Mutating an antibody Fv against Fibrobacter stage V sporulation protein G

A loop histidine stands out at this site on stage V sporulation protein G from Fibrobacter, because both chains of our starting antibody hydrogen-bond to it. Every structure here is computed, and every verdict on binding comes from a prediction rather than a measurement.

Target: MNYMTMKKAELVAKINELESSINNGNKAAAFDCLSVTNVQVFPFKEGPSIGHMKGLAVVVLNDQMMIRGLRIMDGENGLYVGYPNDPFYKGEDFRCICNPITRLLREHIETCVLEKYQAAIAA

Starting antibody: VH: QVQLVQSGAEVKKPGASVKVSCKASGYTSTKYLVEWVRQAPRQGLEWMGEIFSVEDFIRLNQKFKDRVTMTRDTSTSTVYMELSSLRSEDTAVYYCARGSVQEPDLYWGQGTLVTVSS VL: DIVMTQTPLSLSVTPGQPASISCRSSQSLRHSKGKNYLYWYLHKPGQPPQLLIYEASKRFSGVPDRFSGSGSGTDFTLKISRVEAEDVGVYYCMQGGSKQKTFGGGTKVEIK

Predicted structure:
């Protein structure tokens, strides 16, 4: 029986083809996949002056972009991340100067920030 | 001893600007939040906004967003509130309050009377 | 903005008697773990405001234990178990649980 010998070269070729496809897909998605690569948090102690803002945070995306002025906020349903306001916006509602526009990125940033925050206050 | 000292009373004409200072001494914390509150004659207290010493985080009452600027000078431990395009209804006593983000404290300045009259 | 409504507008109290001041918010102030970012201030003539109560029920350092705060959600109460002469002034509630901090209209407390 020659299954292993006859298919070995075919299997290797297929593996190489799949690896090339994966590598090309990974390269093509390099700028389409934002991820948090660093987080700094500045927790606030509880006290009379601070209110529902529990701290500040800074994140770095893909080791290439830094977002400062993130806020760790206490909401009705738990902690969340607020984004910096646009100082030139004059509408009656609030507009952020920068924020994630996809749910997956928003959830990713929030998870990273809040995990770092919880670890910092547990000490 | 922690102390907040505000700049002295001011008399201004409508359309002018006023810049009130709030200088701290005796603090050990370098991370703090300063609140600004005012009270016009026969009126209640009104929140004007706040400035945080780290990252220069600022929140302003939307009522004043276009007319209020808050700044700080860390070398002198002083925070400033500037109100522009003054109107007679801006006549008030302006207070600063400072709390640490590292200690459960809160201290008040003595108040600054700003009078806007023609 | 969250509107804060205080009642009564004024209160005349015999020394040694209790006083009670109500504050109602237009939206719930309840946050995670049941915290309510509701504050009580006393403003005496010629002095800066004094913080009495924070987070609805916590007394600030140096505040006499005759002052107590209670409530949750939209309804809050400041109680003075026995009013003294130094308690005269205007009491304000304030909410600090949103991007815009707002005061109530004030309650003037006098000795009769």
């Amino acid at each position: 029986m020659n299954y292993m010998t006859m298919k070995k070269a075919e299997l290797v070729a297929k593996i190489n083809e799949l690896e090339s496809s994966i590598n090309n897909g990974n390269k093509a998605a390099a700028f389409d996949c934002l991820s948090v690569t660093n987080v700094q948090v500045f927790p606030f102690k509880e006290g009379p002056s601070i209110g529902h803002m529990k701290g500040l945070a800074v994140v770095v995306l893909n080791d290439q972009m830094m977002i400062r002025g993130l806020r760790i906020m206490d909401g009705e349903n738990g902690l969340y991340v607020g984004y910096p306001n646009d100082p030139f916006y004059k509408g009656e509602d609030f507009r952020c100067i920068c924020n994630p526009i996809t749910r997956l990125l928003r959830e990713h940033i929030e998870t990273c920030v809040l995990e770092k925050y919880q670890a910092a206050i547990a000490a | 001893q922690v102390q907040l000292v505000q700049s002295g009373a001011e008399v201004k004409k409508p359309g002018a600007s006023v810049k009130v200072s709030c200088k701290a001494s005796g603090y050990t914390s370098t991370k703090y939040l300063v609140e600004w509150v005012r009270q016009a004659p026969r009126q209640g207290l009104e929140w004007m906004g706040e400035i945080f010493s780290v990252e220069d985080f600022i929140r302003l009452n939307q009522k004043f967003k276009d007319r209020v600027t808050m700044t700080r000078d860390t070398s002198t431990s002083t925070v400033y509130m500037e109100l522009s395009s003054l109107r007679s209804e801006d006549t008030a006593v302006y207070y600063c309050a400072r709390g640490s983000v590292q200690e459960p404290d809160l201290y008040w300045g003595q108040g600054t009377l700003v009078t806007v009259s023609s | 903005d969250i509107v804060m409504t205080q009642t009564p507008l004024s209160l005349s109290v015999t020394p040694g008697q209790p006083a009670s001041i109500s504050c109602r918010s237009s939206q719930s102030l309840r946050h995670s773990k049941g915290k309510n970012y509701l504050y009580w201030y006393l403003h005496k003539p010629g002095q800066p405001p004094q913080l009495l109560i924070y987070e609805a029920s916590k007394r600030f350092s140096g505040v006499p234990d005759r002052f107590s705060g209670s409530g949750s959600g939209t309804d809050f109460t400041l109680k003075i178990s026995r009013v003294e002469a130094e308690d005269v002034g205007v009491y304000y509630c304030m909410q600090g649980g949103s991007k815009q901090k707002t005061f109530g209209g004030g309650t003037k407390v006098e000795i009769k």

Numbering is sequential along each chain. Antibody residues carry a VH or VL label, and unlabelled residues belong to the target. Each mutant is built from and compared with the parent, the best design so far.

1. Q: Are VH D105W, VL H31K and VL G96H likely to reinforce the interaction? VL His31 rests on Asp74 and Gly75 and hydrogen-bonds to the Asp74 backbone. VH Asp105 grazes Pro48 and Ser49, and VL Gly96 grazes Gly51 and His52. A: No, they are predicted to undermine it badly. The mutant has no reliable pose, so contacts cannot explain the loss.

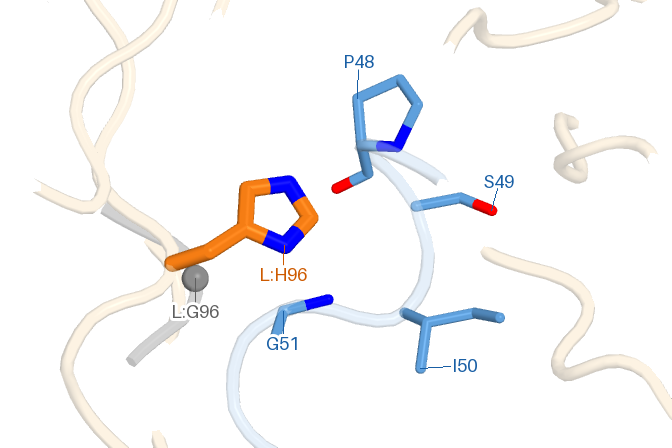
VL G96H beside Pro48, Ser49, Ile50 and Gly51, with the old residue gray, the new one orange and the target blue. The close-ups each come from a single predicted structure, whose polar contacts are dashed; the text follows the consensus of the predictions, so the two can differ.

2. Q: After VH F57W, VL H31G and VL K99E, does the antibody bind more or less avidly? VH Phe57 lies against Met53 and Arg71, VL His31 against Asp74 and Gly75, and VL Lys99 against Phe94. A: Far more avidly, by prediction, and this becomes the parent. VH Trp57 adds Leu56, and VL Glu99 forms a salt bridge with Arg71. VL Gly31 makes little contact, but neighboring VL Arg30 now pairs with Glu76. Better charge matching and a less crowded CDR-L1 may both contribute.

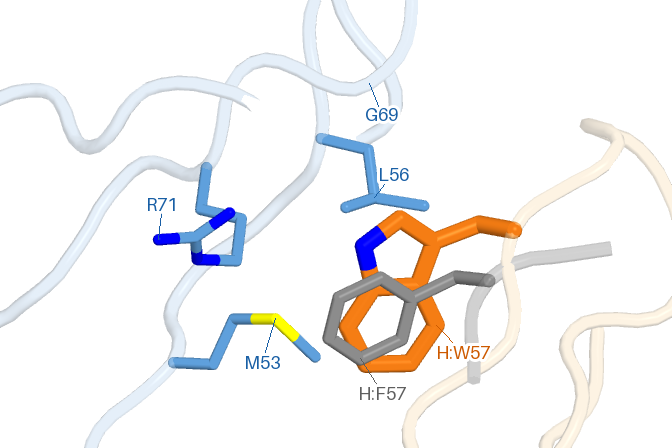
VH F57W with Met53, Leu56 and Arg71.

3. Q: Does binding rise after VL G31Y, which replaces a glycine that only brushes Asp74, Gly75 and Glu76? A: No, predicted binding falls sharply. The tyrosine meets His52, Asp74 and Gly75, but VL Arg30 loses Glu76 and VL Ser32 loses its backbone hydrogen bond to Asp74. The ring probably pushes its neighbors out of place.

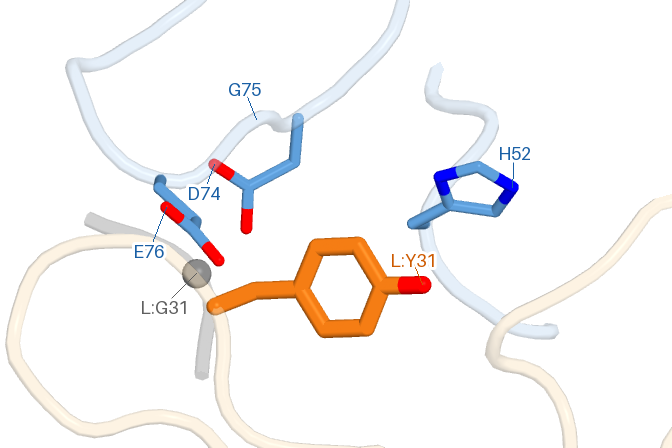
VL G31Y with His52, Asp74, Gly75 and Glu76.

4. Q: Where does a mutant with VH W57F, VH Q102M and VL R30T stand relative to the parent? VH Trp57 covers Met53, Leu56 and Arg71, the VH Gln102 backbone hydrogen-bonds to Lys45, and VL Arg30 pairs with Glu76. A: Ahead in predicted binding, so it becomes the parent. VH Phe57 keeps the same partners, while VH Met102 lies along Lys45 and bonds backbone to backbone with Glu76's fellow acidic residue, Glu46. VL Thr30 gives up the Glu76 salt bridge, which appears dispensable. No single mutation can take the credit.

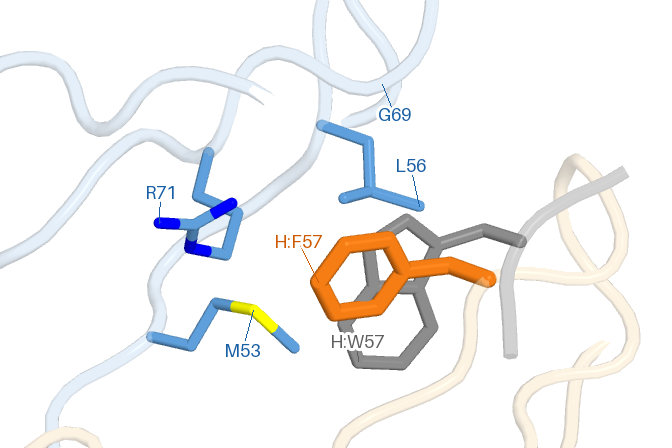
VH W57F with Met53, Leu56 and Arg71.

5. Q: Is VH P104Y, at a CDR-H3 proline resting on Glu46, likely to reinforce the interaction? A: No, the computed interaction is much weaker. The tyrosine contacts Glu46 and Gly47 and hydrogen-bonds to the Glu46 backbone, but VH Val101 and VH Met102 lose their backbone bonds to Glu46. Proline's rigid ring may hold the loop in a suitable shape.

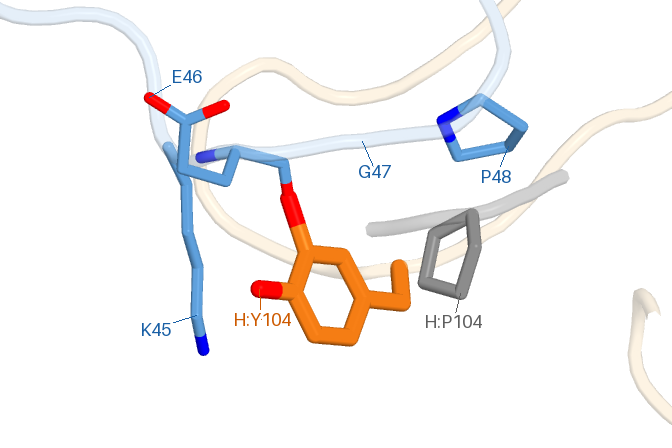
VH P104Y with Lys45, Glu46, Gly47 and Pro48.

6. Q: Is binding more or less avid after VH E55L, VH E103H and VH P104N? VH Glu55 touches Phe42 and pairs with Arg68. VH Glu103 shares a backbone hydrogen bond with Glu46, which VH Pro104 also touches. A: Much less avid, the prediction suggests. VH Leu55 settles against Phe42, Leu56 and Val58, while the other new residues find no lasting partner. Losing the salt bridge and loosening CDR-H3 could both hurt.

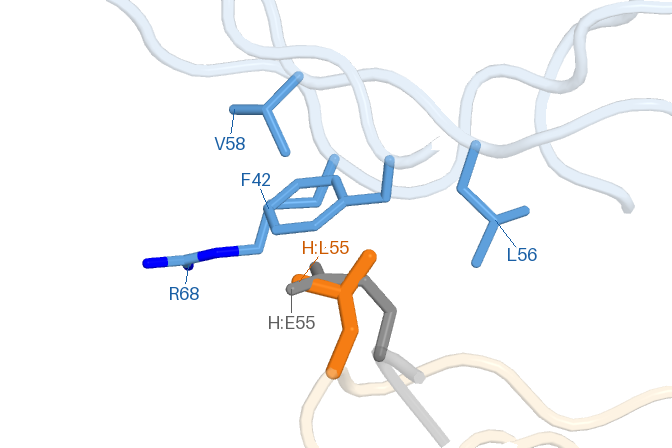
VH E55L with Phe42, Leu56, Val58 and Arg68.

7. Q: Does binding rise with VH V54F, VL K33H and VL Y54L? VH Val54 nestles against Phe42, Phe44 and Leu56, VL Lys33 has no stable contact, and framework VL Tyr54 lies on Pro48. A: No, it is predicted to fall. VH Phe54 reaches the same patch, VL His33 skims Asp74, and VL Leu54 scarcely reaches Pro48. Aromatic rings pack well against proline, so removing the tyrosine may be part of the cost.

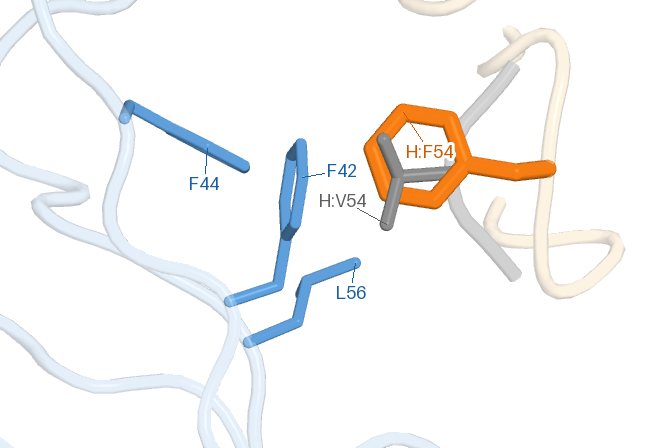
VH V54F with Phe42, Phe44 and Leu56.

8. Q: Where do VL Y54V, VL S98L and VL K101D leave the antibody relative to the parent? VL Tyr54 contacts Pro48, the VL Ser98 backbone hydrogen-bonds to His52, and VL Lys101 bonds to the Ser49 backbone. A: Far behind in modelled binding. VL Val54 hardly meets Pro48, VL Leu98 leans on His52 without the hydrogen bond, and VL Asp101 loses steady contact. The whole pose shifts, making blame hard to assign.

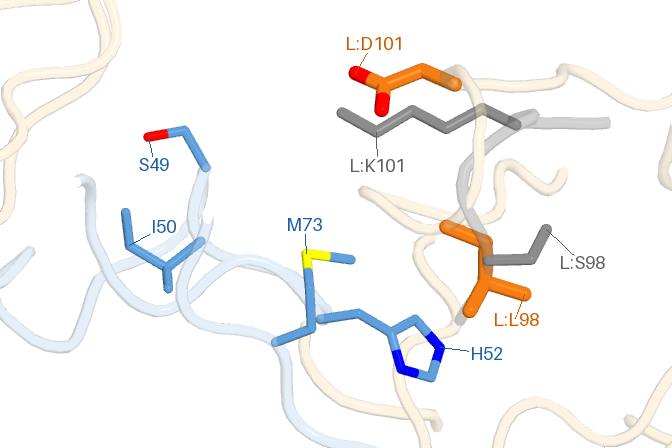
VL S98L and VL K101D with Ser49, Ile50, His52 and Met73.

9. Q: Are VH E35D, VH F52T and VH V54A likely to strengthen the interaction? VH Glu35 hydrogen-bonds to Ser49, VH Phe52 touches Phe44 and Met53, and VH Val54 touches Phe42, Phe44 and Leu56. A: No, they are expected to weaken it greatly. VH Asp35 loses Ser49, VH Thr52 only grazes Met53, and VH Ala54 only grazes Leu56. These shorter side chains probably leave gaps at the interface.

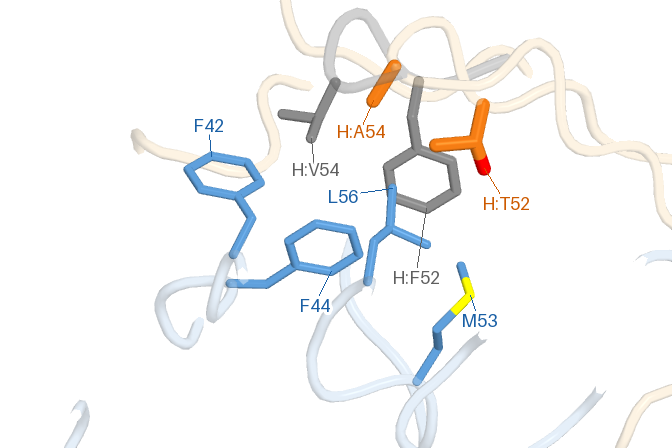
VH V54A and VH F52T with Phe42, Phe44, Met53 and Leu56.

10. Q: After VL G97D, at a glycine whose backbone hydrogen-bonds to His52, does the antibody bind more or less avidly? A: Far less avidly, as modelled. The aspartate still bonds to His52, but VH Leu33 loses Ile50, VH Val54 loses Phe44, and VH Val101 loses its backbone bond to Glu46. Adding a side chain here may nudge VH out of position.

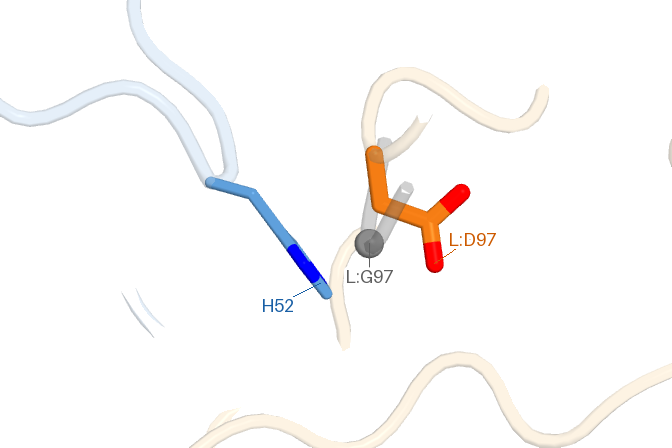
VL G97D with His52.

11. Q: Does binding rise after VH V54K, which replaces the valine against Phe42, Phe44 and Leu56? A: No, computed binding drops steeply. The lysine makes no lasting contact, and VH Phe52 trades Met53 for Leu56. This greasy patch probably offers nothing to offset the cost of burying a charge.

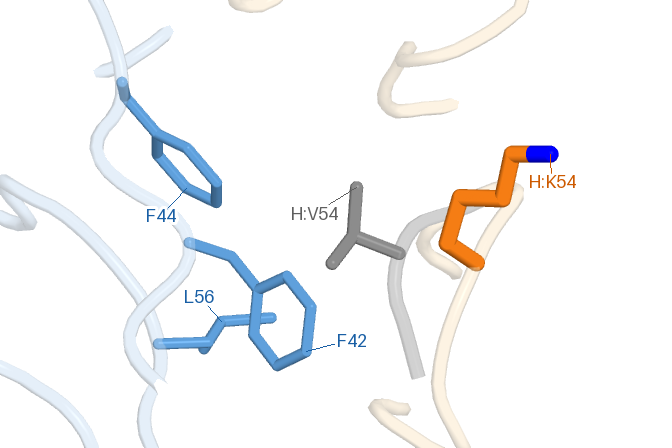
VH V54K with Phe42, Phe44 and Leu56.

12. Q: Where does VH L33V, which shortens a CDR-H1 leucine lying against Ile50, stand relative to the parent? A: Ahead in predicted binding, and it becomes the parent. The valine merely brushes Ser49, but VH Pro104 gains Pro48, VL Lys35 pairs with Glu46, and VL Tyr39 moves its hydrogen bond from the Gly51 backbone to that of Ile50. A smaller residue may let the target loop seat better, even though VH Val101 and VH Met102 lose their backbone bonds to Glu46.

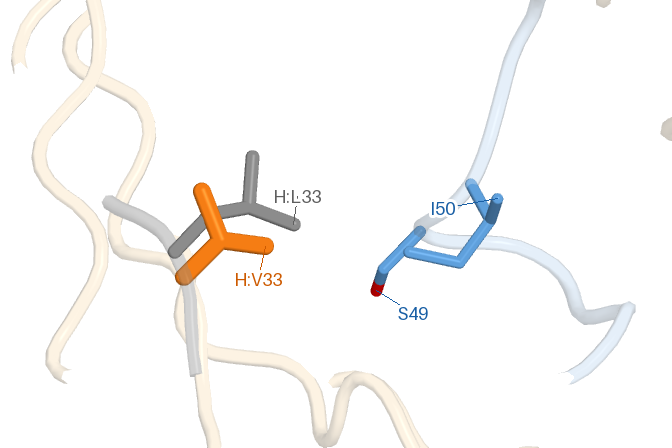
VH L33V with Ser49 and Ile50.

13. Q: Is VL E99Q likely to reinforce the interaction? The glutamate pairs with Arg71 and touches Met73. A: No, the predicted interaction is about the same, and the parent stays. Glutamine hydrogen-bonds to Arg71 and Asn85 and touches Phe94, which may make up for the lost salt bridge.

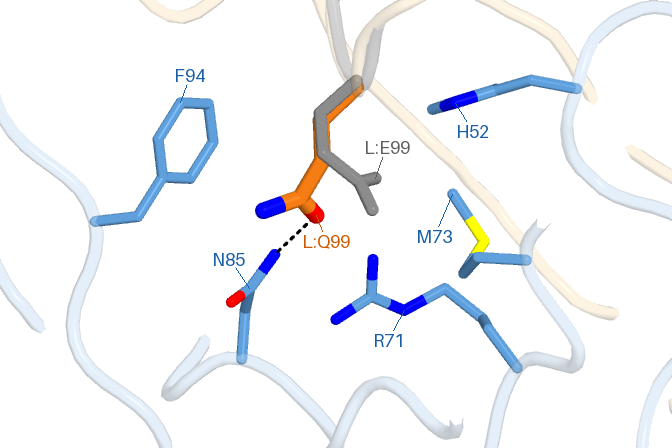
VL E99Q with Arg71, Met73, Asn85 and Phe94.

14. Q: Is binding more or less avid after VH E55Y, VL G31H and VL E99Y? VH Glu55 pairs with Arg68 and touches Phe42 and Leu56, VL Gly31 skims Asp74 through Glu76, and VL Glu99 pairs with Arg71. A: Much less avid, by prediction. VH Tyr55 contacts Val58, VL His31 contacts Asp74 and Gly75, and VL Tyr99 contacts Phe94. Both arginine salt bridges disappear, and renewed crowding in CDR-L1 may add to the loss.

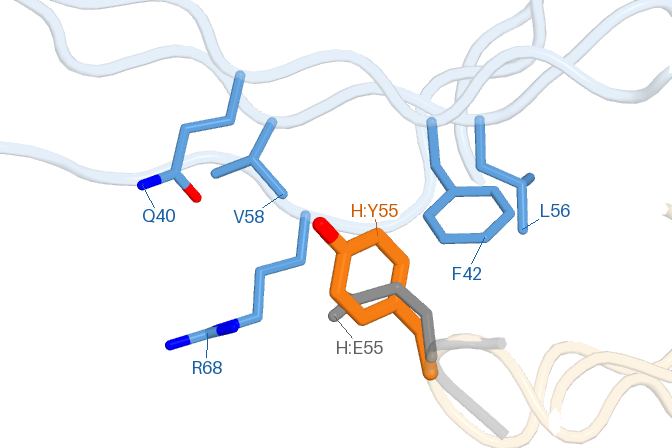
VH E55Y with Phe42, Leu56, Val58 and Arg68.

15. Q: Does binding rise after VL K58R, at a CDR-L2 lysine paired with Glu46? A: No, predicted binding stays roughly flat, and the parent is kept. Arginine forms the same salt bridge, suggesting that either positive side chain will serve.

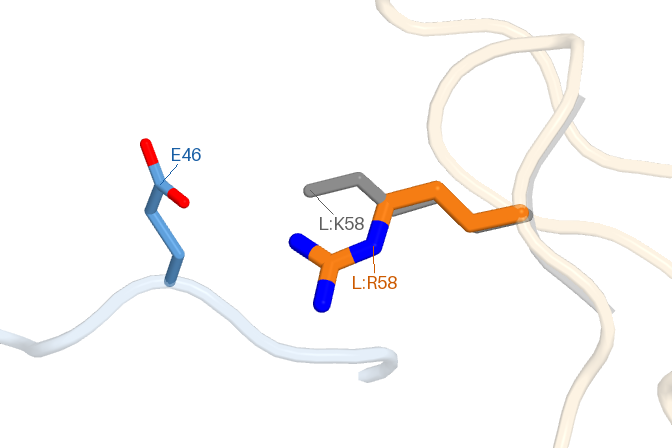
VL K58R with Glu46.

The best design overall is mutant 12, which has a confidently modelled interface and is predicted to bind far better than the start. It carries VH L33V, VH Q102M, VL R30T, VL H31G and VL K99E, with VH position 57 back at phenylalanine.

Final antibody: VH: QVQLVQSGAEVKKPGASVKVSCKASGYTSTKYVVEWVRQAPRQGLEWMGEIFSVEDFIRLNQKFKDRVTMTRDTSTSTVYMELSSLRSEDTAVYYCARGSVMEPDLYWGQGTLVTVSS VL: DIVMTQTPLSLSVTPGQPASISCRSSQSLTGSKGKNYLYWYLHKPGQPPQLLIYEASKRFSGVPDRFSGSGSGTDFTLKISRVEAEDVGVYYCMQGGSEQKTFGGGTKVEIK

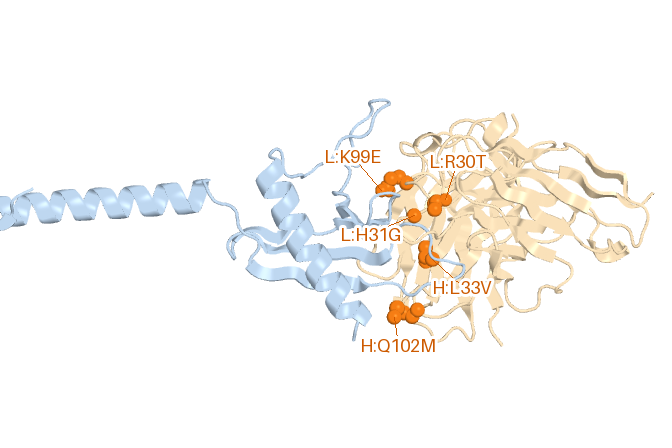
The final complex, with the target pale blue, the antibody pale orange and side chains that differ from the start as orange spheres.

So what does this target want? The predictions favor a hydrophobic CDR-H2, with VH Phe52, VH Val54 and an aromatic at VH 57 covering Phe42, Phe44, Met53 and Leu56. Along the loop from Phe44 to His52, they favor VH Val101, VH Met102 and VH Pro104, a compact valine at VH 33, and the rings of VL Tyr54 and VL Phe60 against Pro48.

For polar contacts, the favored pattern is glutamate at VH 55 for Arg68, glutamate or glutamine at VL 99 for Arg71, and lysine or arginine at VL 58 for Glu46. VL Ser32 and VL Tyr37 hydrogen-bond to Asp74, though no mutant tests them.

The predictions also favor glycine at VL 31 and VL 97. The clearest things to avoid are a large ring at VL 31, aspartate at VL 97, lysine at VH 54 and tyrosine at VH 104. Several of these make new contacts of their own, yet appear to cost more elsewhere in the interface.